Designing a nanobody against a TetR family regulator

The site on this Streptomycetaceae TetR family transcriptional regulator poses a problem of mixed chemistry. Its helices and a short loop set arginines beside acidic residues, with leucines, alanines and threonines among them, so a binder has to accommodate both signs of charge while covering nonpolar surface.

Target sequence: MGDTRGDELLIGDPADLPTTGGASGPAPARTPGRAATTRQALLKAAREVFGESGYAAAGIAEVVRRADASVGGLYHHFDGKVDLFLALWEEFRTAQAQTTARAVARLRETGESRPRALFLTGTRAYLEHTRARREMARLFYTGDTPPGFDLLGRQNLRTWISHNATLLGITHERPGDRALLIALTTTIAEIGRELVVCDDAREAADLTDTALELIGRLCDFGLSGTEGDAAGRARPATA

Starting nanobody: EVQLVESGGGVVQPGGSLRLSCVASRIISSTSTMAWYRQTPGNQRDWLATISVLEGTRYADSVKGRFTVSRDNAKNTVYLQMNSLRPEDTALYYCRDLLYDYWGQGTLVTVSS

Structure prediction before any mutation:
């Protein structure tokens, strides 16, 4: 039986994520068990091996060696190389979503309720987190991935489109709403990919700042034409 | 990891002014959202003001018109100008980076007659 509770050893609390159904149970024990420690060691080793060798060239033998585990121990937790890679993807995806949600929550705690403000703080958190984890992100963005992985990426994008619709209060009543959500979400995702390969910290900061300004203006343009929004009031155009 | 260090607190008479500073230990993105909070003994920290390059500034009703938040990105510093201070403004004042959830250790402001 795979360790679906491995997230207690990973960064973040899955109960904060909007992305998967059903809440996880009560907070688990704080001390990791032997099986959870082995799972974490295997994931750490896999991240290193995939990063050094690439996915296609990586071997299970090297992963278990680095984790000080056995092949049998690996198969107790994972269904092979593909499953190790997908577990790392889920860890990365979950951490991105949690970091974003926490930044939005912190701003909400100050009394902020403007959808644009909440969306832009979430966008900033997404971009900064993605760059901060760029060595791990490169595993997923370079094309050396399992067959069918691009479909998981498209699925993840649709999840973000839905999340952004909720943050922005977009109900899809207008013809332009879908296009706006796609444009905002795909632009953010692509900027994140560019930040992952940007070595210079100053250039990365400039790209982030410029991207947020442009994304904010796109929000202003797309939302300024909204008549009778969720509050039932016209909003003045800003640009 | 960023360390935030507040300074500028002290003792002041009612009606007086103080300017608090919050200096970051390394470069913070100019687009980070920074905030000021205060805490009295036995209470939770209360939000006072937020500054964001993209969304501007916001203030709690209790300080609006008396306090002004500003930033100098070249110095990695956020300021809180506090005017018309009242005894109920006596508190430990903190800055916070809302993006990364970093807090400073606080600077004490005492407003006493």
């Amino acid at each position: 039986m795979g360790d679906t509770r491995g997230d207690e050893l990973l960064i973040g609390d899955p109960a904060d994520l909007p992305t998967t159904g059903g809440a996880s149970g009560p907070a688990p024990a704080r001390t990791p068990g032997r099986a959870a420690t082995t799972r974490q060691a295997l994931l750490k080793a896999a991240r290193e091996v995939f990063g050094e060798s690439g996915y296609a060239a990586a071997g299970i033998a090297e992963v278990v060696r680095r984790a000080d585990a056995s092949v049998g121990g690996l198969y107790h937790h994972f269904d092979g190389k593909v499953d190790l890679f997908l577990a790392l993807w889920e860890e990365f995806r979950t951490a991105q979503a949690q970091t974003t949600a926490r930044a939005v929550a912190r701003l909400r705690e100050t009394g902020e309720s403007r959808p644009r403000a909440l969306f832009l703080t979430g966008t900033r958190a997404y971009l900064e987190h993605t760059r901060a984890r760029r060595e791990m992100a490169r595993l997923f963005y370079t094309g050396d991935t399992p067959p069918g992985f691009d479909l998981l990426g498209r699925q993840n994008l649709r999840t973000w489109i839905s999340h952004n619709a909720t943050l922005l209060g977009i109900t899809h009543e207008r013809p332009g709403d879908r296009a706006l959500l796609i444009a905002l979400t795909t632009t953010i995702a692509e900027i994140g990919r560019e930040l992952v390969v940007c070595d210079d910290a100053r250039e990365a900061a400039d790209l982030t700042d410029t991207a947020l300004e442009l994304i904010g203006r796109l929000c202003d343009f797309g939302l300024s034409g909204t008549e009778g929004d969720a509050a039932g009031r016209a909003r003045p155009a800003t640009a | 990891e960023v360390q935030l260090v507040e300074s500028g607190g002290g003792v002041v008479q009612p009606g007086g002014s103080l300017r608090l500073s919050c200096v970051a230990s390394r470069i913070i993105s100019s687009t980070s959202t920074m905030a000021w909070y205060r805490q009295t003994p036995g209470n939770q920290r209360d939000w006072l003001a937020t500054i964001s390059v993209l969304e501007g500034t916001r203030y709690a009703d209790s300080v609006k018109g008396r306090f002004t938040v500003s930033r100098d990105n070249a110095k990695n510093t956020v300021y809180l100008q506090m005017n018309s201070l009242r005894p109920e403004d006596t508190a430990l004042y903190y800055c916070r980076d809302l993006l990364y959830d970093y807090w400073g250790q606080g600077t004490l402001v005492t407003v006493s007659s």

Numbering runs sequentially along each chain and follows no antibody scheme. All structures and binding effects here are computed, not measured. Each candidate is compared with the baseline, the best design so far.

1. Leu98Pro alters a CDR3 leucine that lies against the target's Leu107 and Thr110 and hydrogen-bonds through its backbone to Arg106. Think of it as a large downgrade to predicted binding. No reliable complex emerges, perhaps because proline restricts the backbone conformation the loop needs.

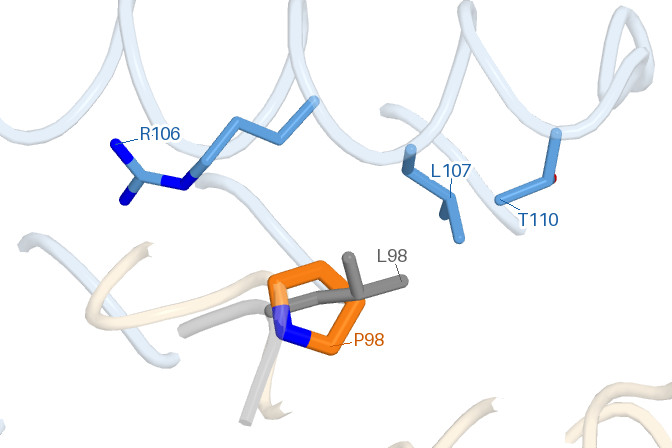
Leu98Pro, with the old side chain in gray, the new one in orange, and target Arg106, Leu107 and Thr110 in blue. Dashes in these pictures mark polar contacts in a single prediction; the text goes by what most predictions agree on, which may be fewer bonds.

2. Thr50Tyr enlarges a CDR2 residue that only grazes target Leu107 and Thr110. In this variant, predicted recognition is poorer than in the baseline. The tyrosine packs against both and hydrogen-bonds to target Glu112, but the binder's Arg58 loses its hydrogen bonds to Thr110 and its packing on Glu112, and sits near the like-charged target Arg114. The ring probably displaces a more valuable neighbor.

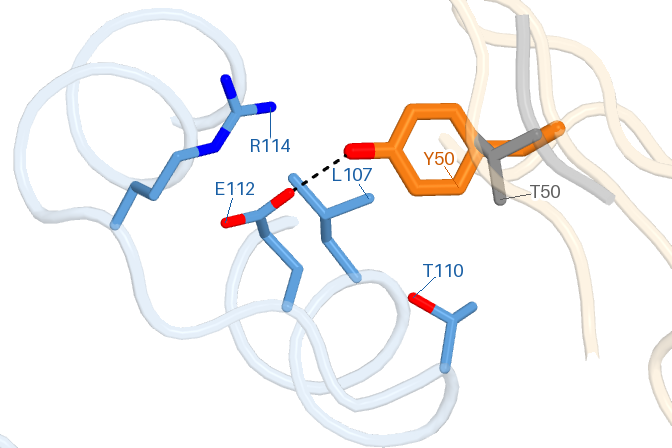
Thr50Tyr with target Leu107, Thr110, Glu112 and Arg114.

3. Leu98Phe puts an aromatic ring in place of the leucine touching target Arg106, Leu107 and Thr110. Binding after this mutation is predicted to be sharply reduced. The nanobody cannot be placed with confidence, which suggests that the ring is too bulky here.

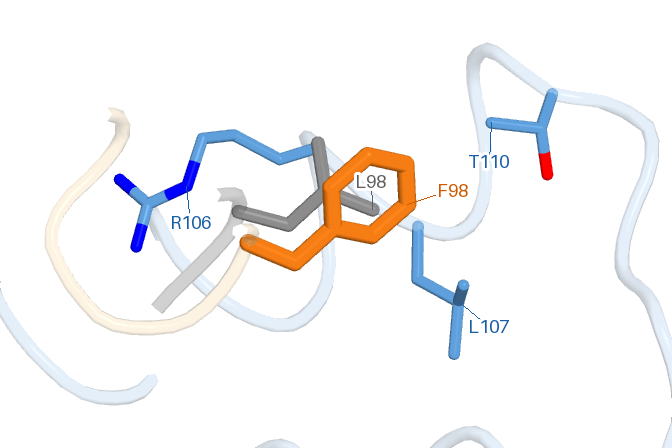
Leu98Phe with target Arg106, Leu107 and Thr110.

4. Arg96Gly removes a CDR3 side chain that rests against target Arg106 despite their shared positive charge. It leaves the nanobody a weaker binder in the prediction. Glycine makes no lasting contact, although the binder's Glu55 gains a backbone hydrogen bond to target Arg114. The arginine's packing, or its support of the loop, may outweigh the repulsion.

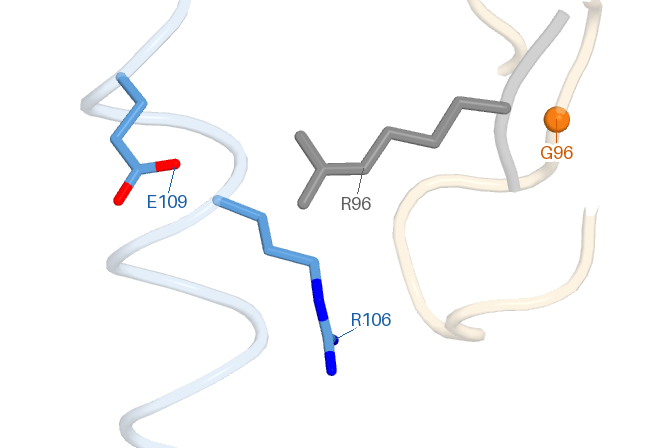
Arg96Gly with target Arg106 and Glu109.

5. Leu99Tyr changes a CDR3 residue that contacts target Arg124, Ala125 and Glu128, with its backbone bonded to Arg106. The result is predicted to be a poorer binder than the baseline. Tyrosine keeps Arg106 and Arg124 and reaches Thr121, but gives up Ala125 and Glu128. A flat, polar-tipped ring seems to fit this helix face less well than an aliphatic group.

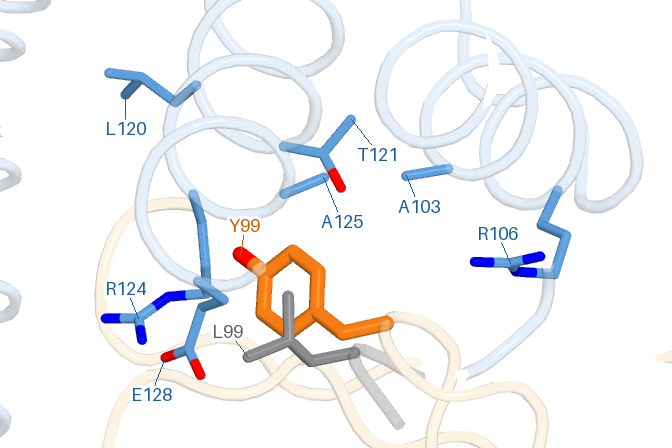
Leu99Tyr with target Arg106, Thr121, Arg124, Ala125 and Glu128.

6. Ser29His and Tyr100Lys come together. In CDR1, Ser29 hydrogen-bonds to target Asp209; in CDR3, Tyr100 leans on and hydrogen-bonds to target Glu128. Think of the pair as an upgrade to predicted binding, and as the new baseline. His29 packs against target Ala205 and Asp209, and Lys100 forms a salt bridge with Glu128. The binder's Ser32 now meets target Arg124, while its Thr31 loses Asp209 and the hydrogen bond to Arg124. The new charge pair is a plausible cause, but neither mutation can be credited alone.

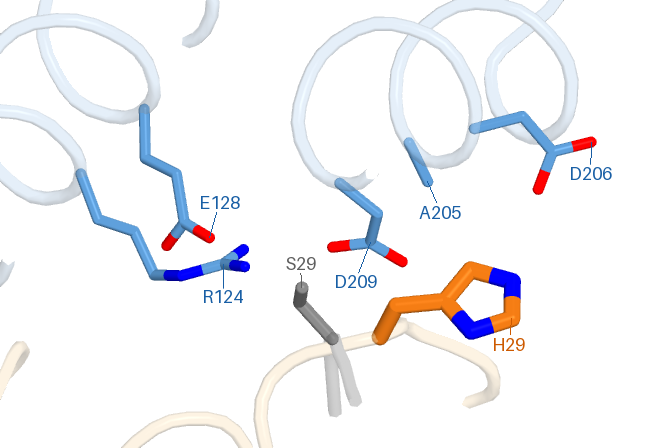
Ser29His with target Arg124, Glu128, Ala205 and Asp209.

7. Arg58His shortens the CDR2 arginine that hydrogen-bonds to target Thr110, backbone included, and lies along Glu112 in a salt bridge. Modelled recognition in this variant is far poorer than in the baseline. Histidine holds no persistent contact, presumably because it lacks the reach and dependable positive charge.

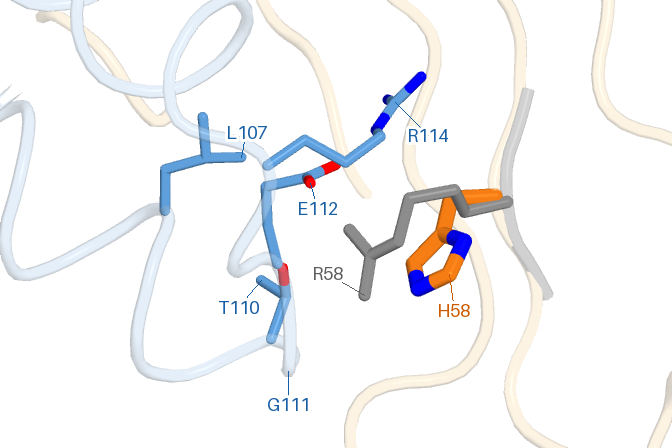
Arg58His with target Thr110, Gly111, Glu112 and Arg114.

8. Arg58Tyr offers target Thr110 and Glu112 a phenol in place of that same arginine. Computed binding after the change is greatly reduced. No convincing arrangement of the complex appears, and a neutral ring is probably a poor substitute for a guanidinium group facing a carboxylate.

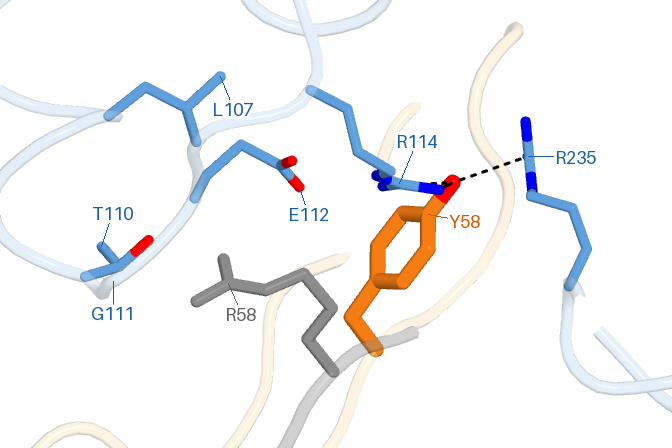
Arg58Tyr with target Leu107, Thr110, Glu112 and Arg114.

9. Leu98Phe returns on the baseline carrying His29 and Lys100, where the leucine touches target Thr110 and keeps its backbone bond to Arg106. It leaves a much weaker predicted binder. Again there is no trustworthy pose, so the changes elsewhere apparently make no room for the ring.

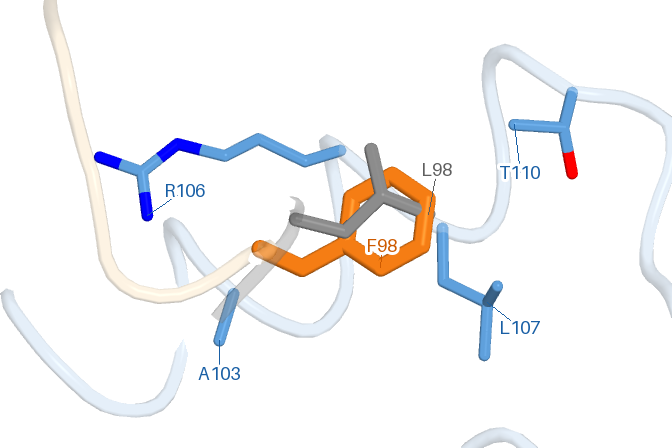
Leu98Phe with target Ala103, Arg106, Leu107 and Thr110.

10. Leu99Gly strips away the side chain covering target Arg124 and Ala125, at a residue whose backbone bonds to Arg106. This candidate is expected to bind far more poorly than the baseline. It finds no well-defined position on the target; lost nonpolar packing and a looser loop could both contribute.

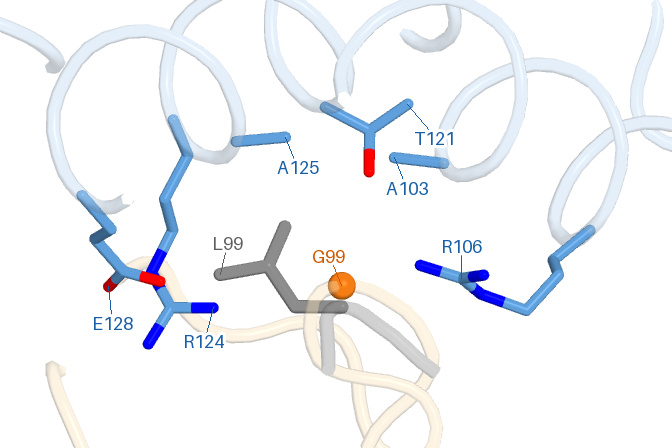
Leu99Gly with target Arg106, Thr121, Arg124 and Ala125.

11. Leu98Pro is now made on the current baseline, replacing the leucine that meets target Arg106 and Thr110. Think of it as a severe downgrade to computed binding. The placement is once more uncertain, consistent with proline distorting this stretch of CDR3.

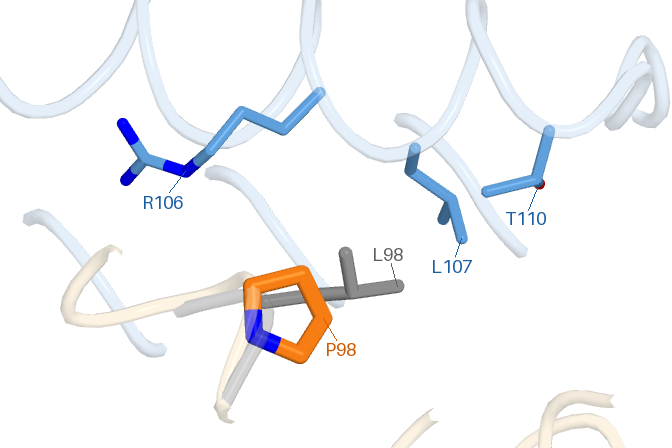
Leu98Pro, laid onto the earlier design's pose, with target Arg106, Leu107 and Thr110.

12. Leu99Ile moves the branch point of the side chain lying on target Arg124 and Ala125. In this variant, predicted recognition improves, and it becomes the baseline. Isoleucine retains those contacts and the backbone bond to Arg106 while adding target Thr121. Elsewhere, binder Ile28 gains target Ala201, while His29 no longer packs against Ala205, nor Leu98 against Thr110. Since tyrosine also reaches Thr121, the likely advantage is a compact shape that does so without surrendering Ala125.

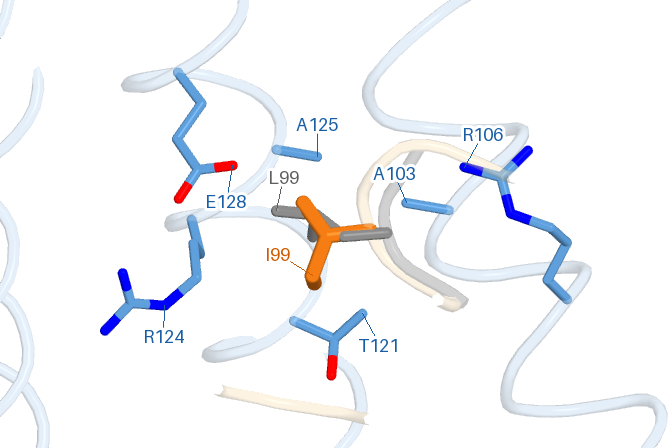
Leu99Ile with target Arg106, Thr121, Arg124 and Ala125.

13. Arg58Tyr is repeated with Ile99 in place, where the arginine still engages target Thr110 and Glu112. Predicted binding afterward is much reduced. The nanobody shifts, with tyrosine touching Glu112 and hydrogen-bonding to it and to target Arg114, and binder His29 regaining Ala205. These contacts apparently cannot repay the loss of the salt bridge and the bonds to Thr110.

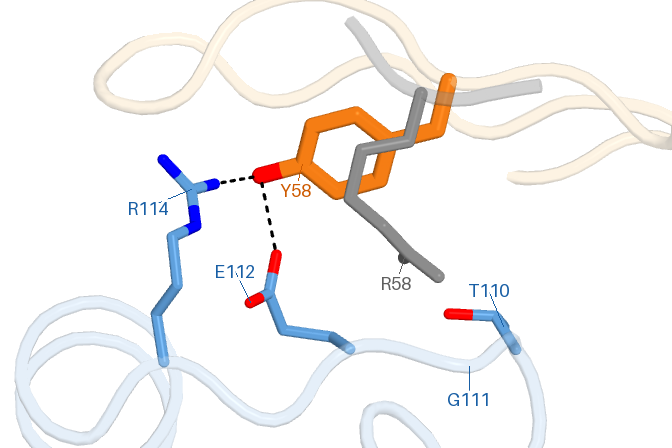
Arg58Tyr with target Thr110, Gly111, Glu112 and Arg114.

14. Ser30Lys and Glu55Gln change a CDR1 serine that just brushes target Arg124 and Glu128, and a CDR2 glutamate that forms salt bridges with target Arg114 and Arg116 and touches Ala117. Together they leave a far weaker binder in the model. The nanobody docks differently, with Gln55 hydrogen-bonded to target Asp79 and resting on Val82, and Lys30 without a stable partner. Losing the salt bridges may be responsible, though the added lysine could also matter.

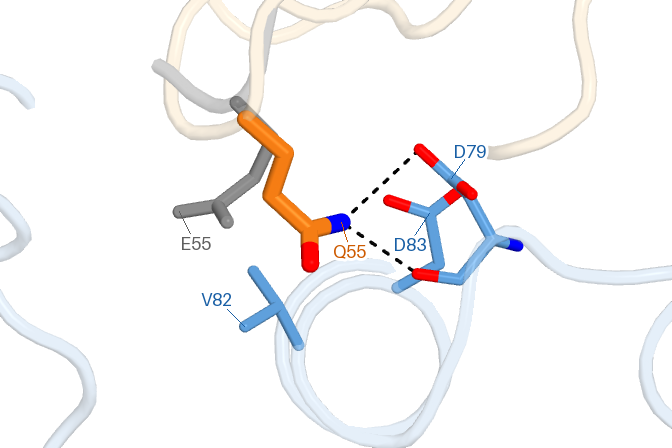
Glu55Gln, with the old binder laid onto the new pose, beside target Asp79, Val82 and Asp83.

15. Ser32Asp and Glu55Pro replace the CDR1 serine that touches and hydrogen-bonds to target Arg124, and the glutamate paired with Arg114 and Arg116. The prediction is a far poorer binder than the baseline. With no dependable complex, contacts cannot apportion the blame. Proline removes a charge and may strain CDR2, while aspartate may fit badly despite the nearby arginine.

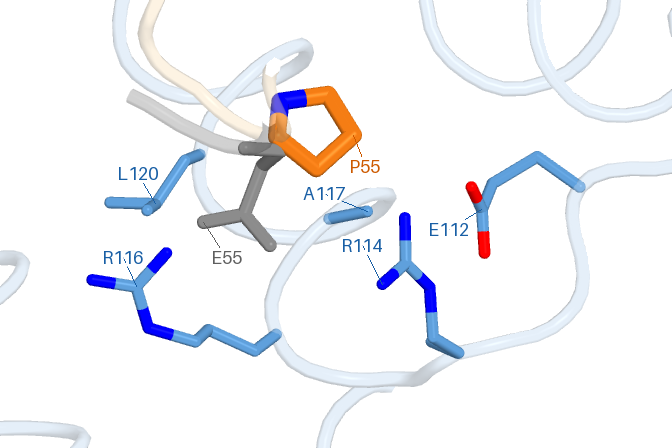
Glu55Pro with target Arg114, Arg116, Ala117 and Leu120.

The best design overall is candidate 12, which carries Ser29His, Leu99Ile and Tyr100Lys. It is predicted to bind better than the starting nanobody, through a confidently modelled interface.

Final sequence: EVQLVESGGGVVQPGGSLRLSCVASRIIHSTSTMAWYRQTPGNQRDWLATISVLEGTRYADSVKGRFTVSRDNAKNTVYLQMNSLRPEDTALYYCRDLIKDYWGQGTLVTVSS

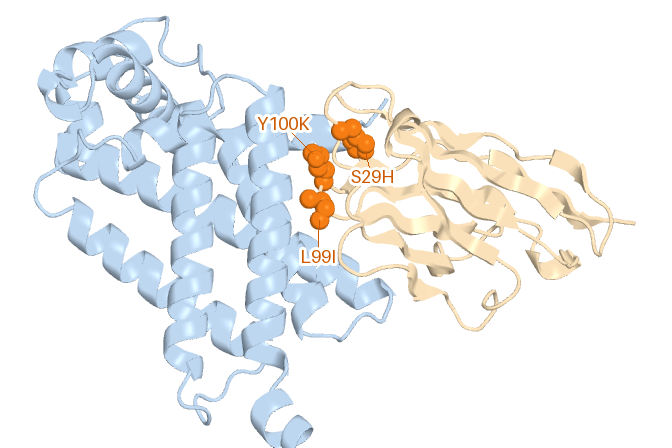
The whole final complex, with the target in pale blue, the binder in pale orange, and side chains that differ from the start as orange spheres.

The predictions favor a binder that matches this target's charges locally. In CDR2, that means arginine at 58 for target Thr110 and Glu112, and probably glutamate at 55 for Arg114 and Arg116, although 55 changes only alongside other mutations. In CDR3, they favor leucine at 98 and a branched aliphatic residue at 99, preferably isoleucine, against target Thr121, Arg124 and Ala125, with both backbones bonded to Arg106. Arginine is preferred over glycine at 96 despite the neighboring positive charge. Lys100, facing target Glu128, is supported only jointly with His29.

Around this core, the binder's Ile28 meets target Ala201, Ser32 bonds to Arg124, Trp47 covers Thr110, Leu54 lies on Leu120 and Leu212, and Asp101 pairs with Arg106, though none is tested alone. The predictions argue against aromatic replacements at 50, 58, 98 and 99, proline at 98, glycine at 96 or 99, and new contacts gained at the expense of Arg58.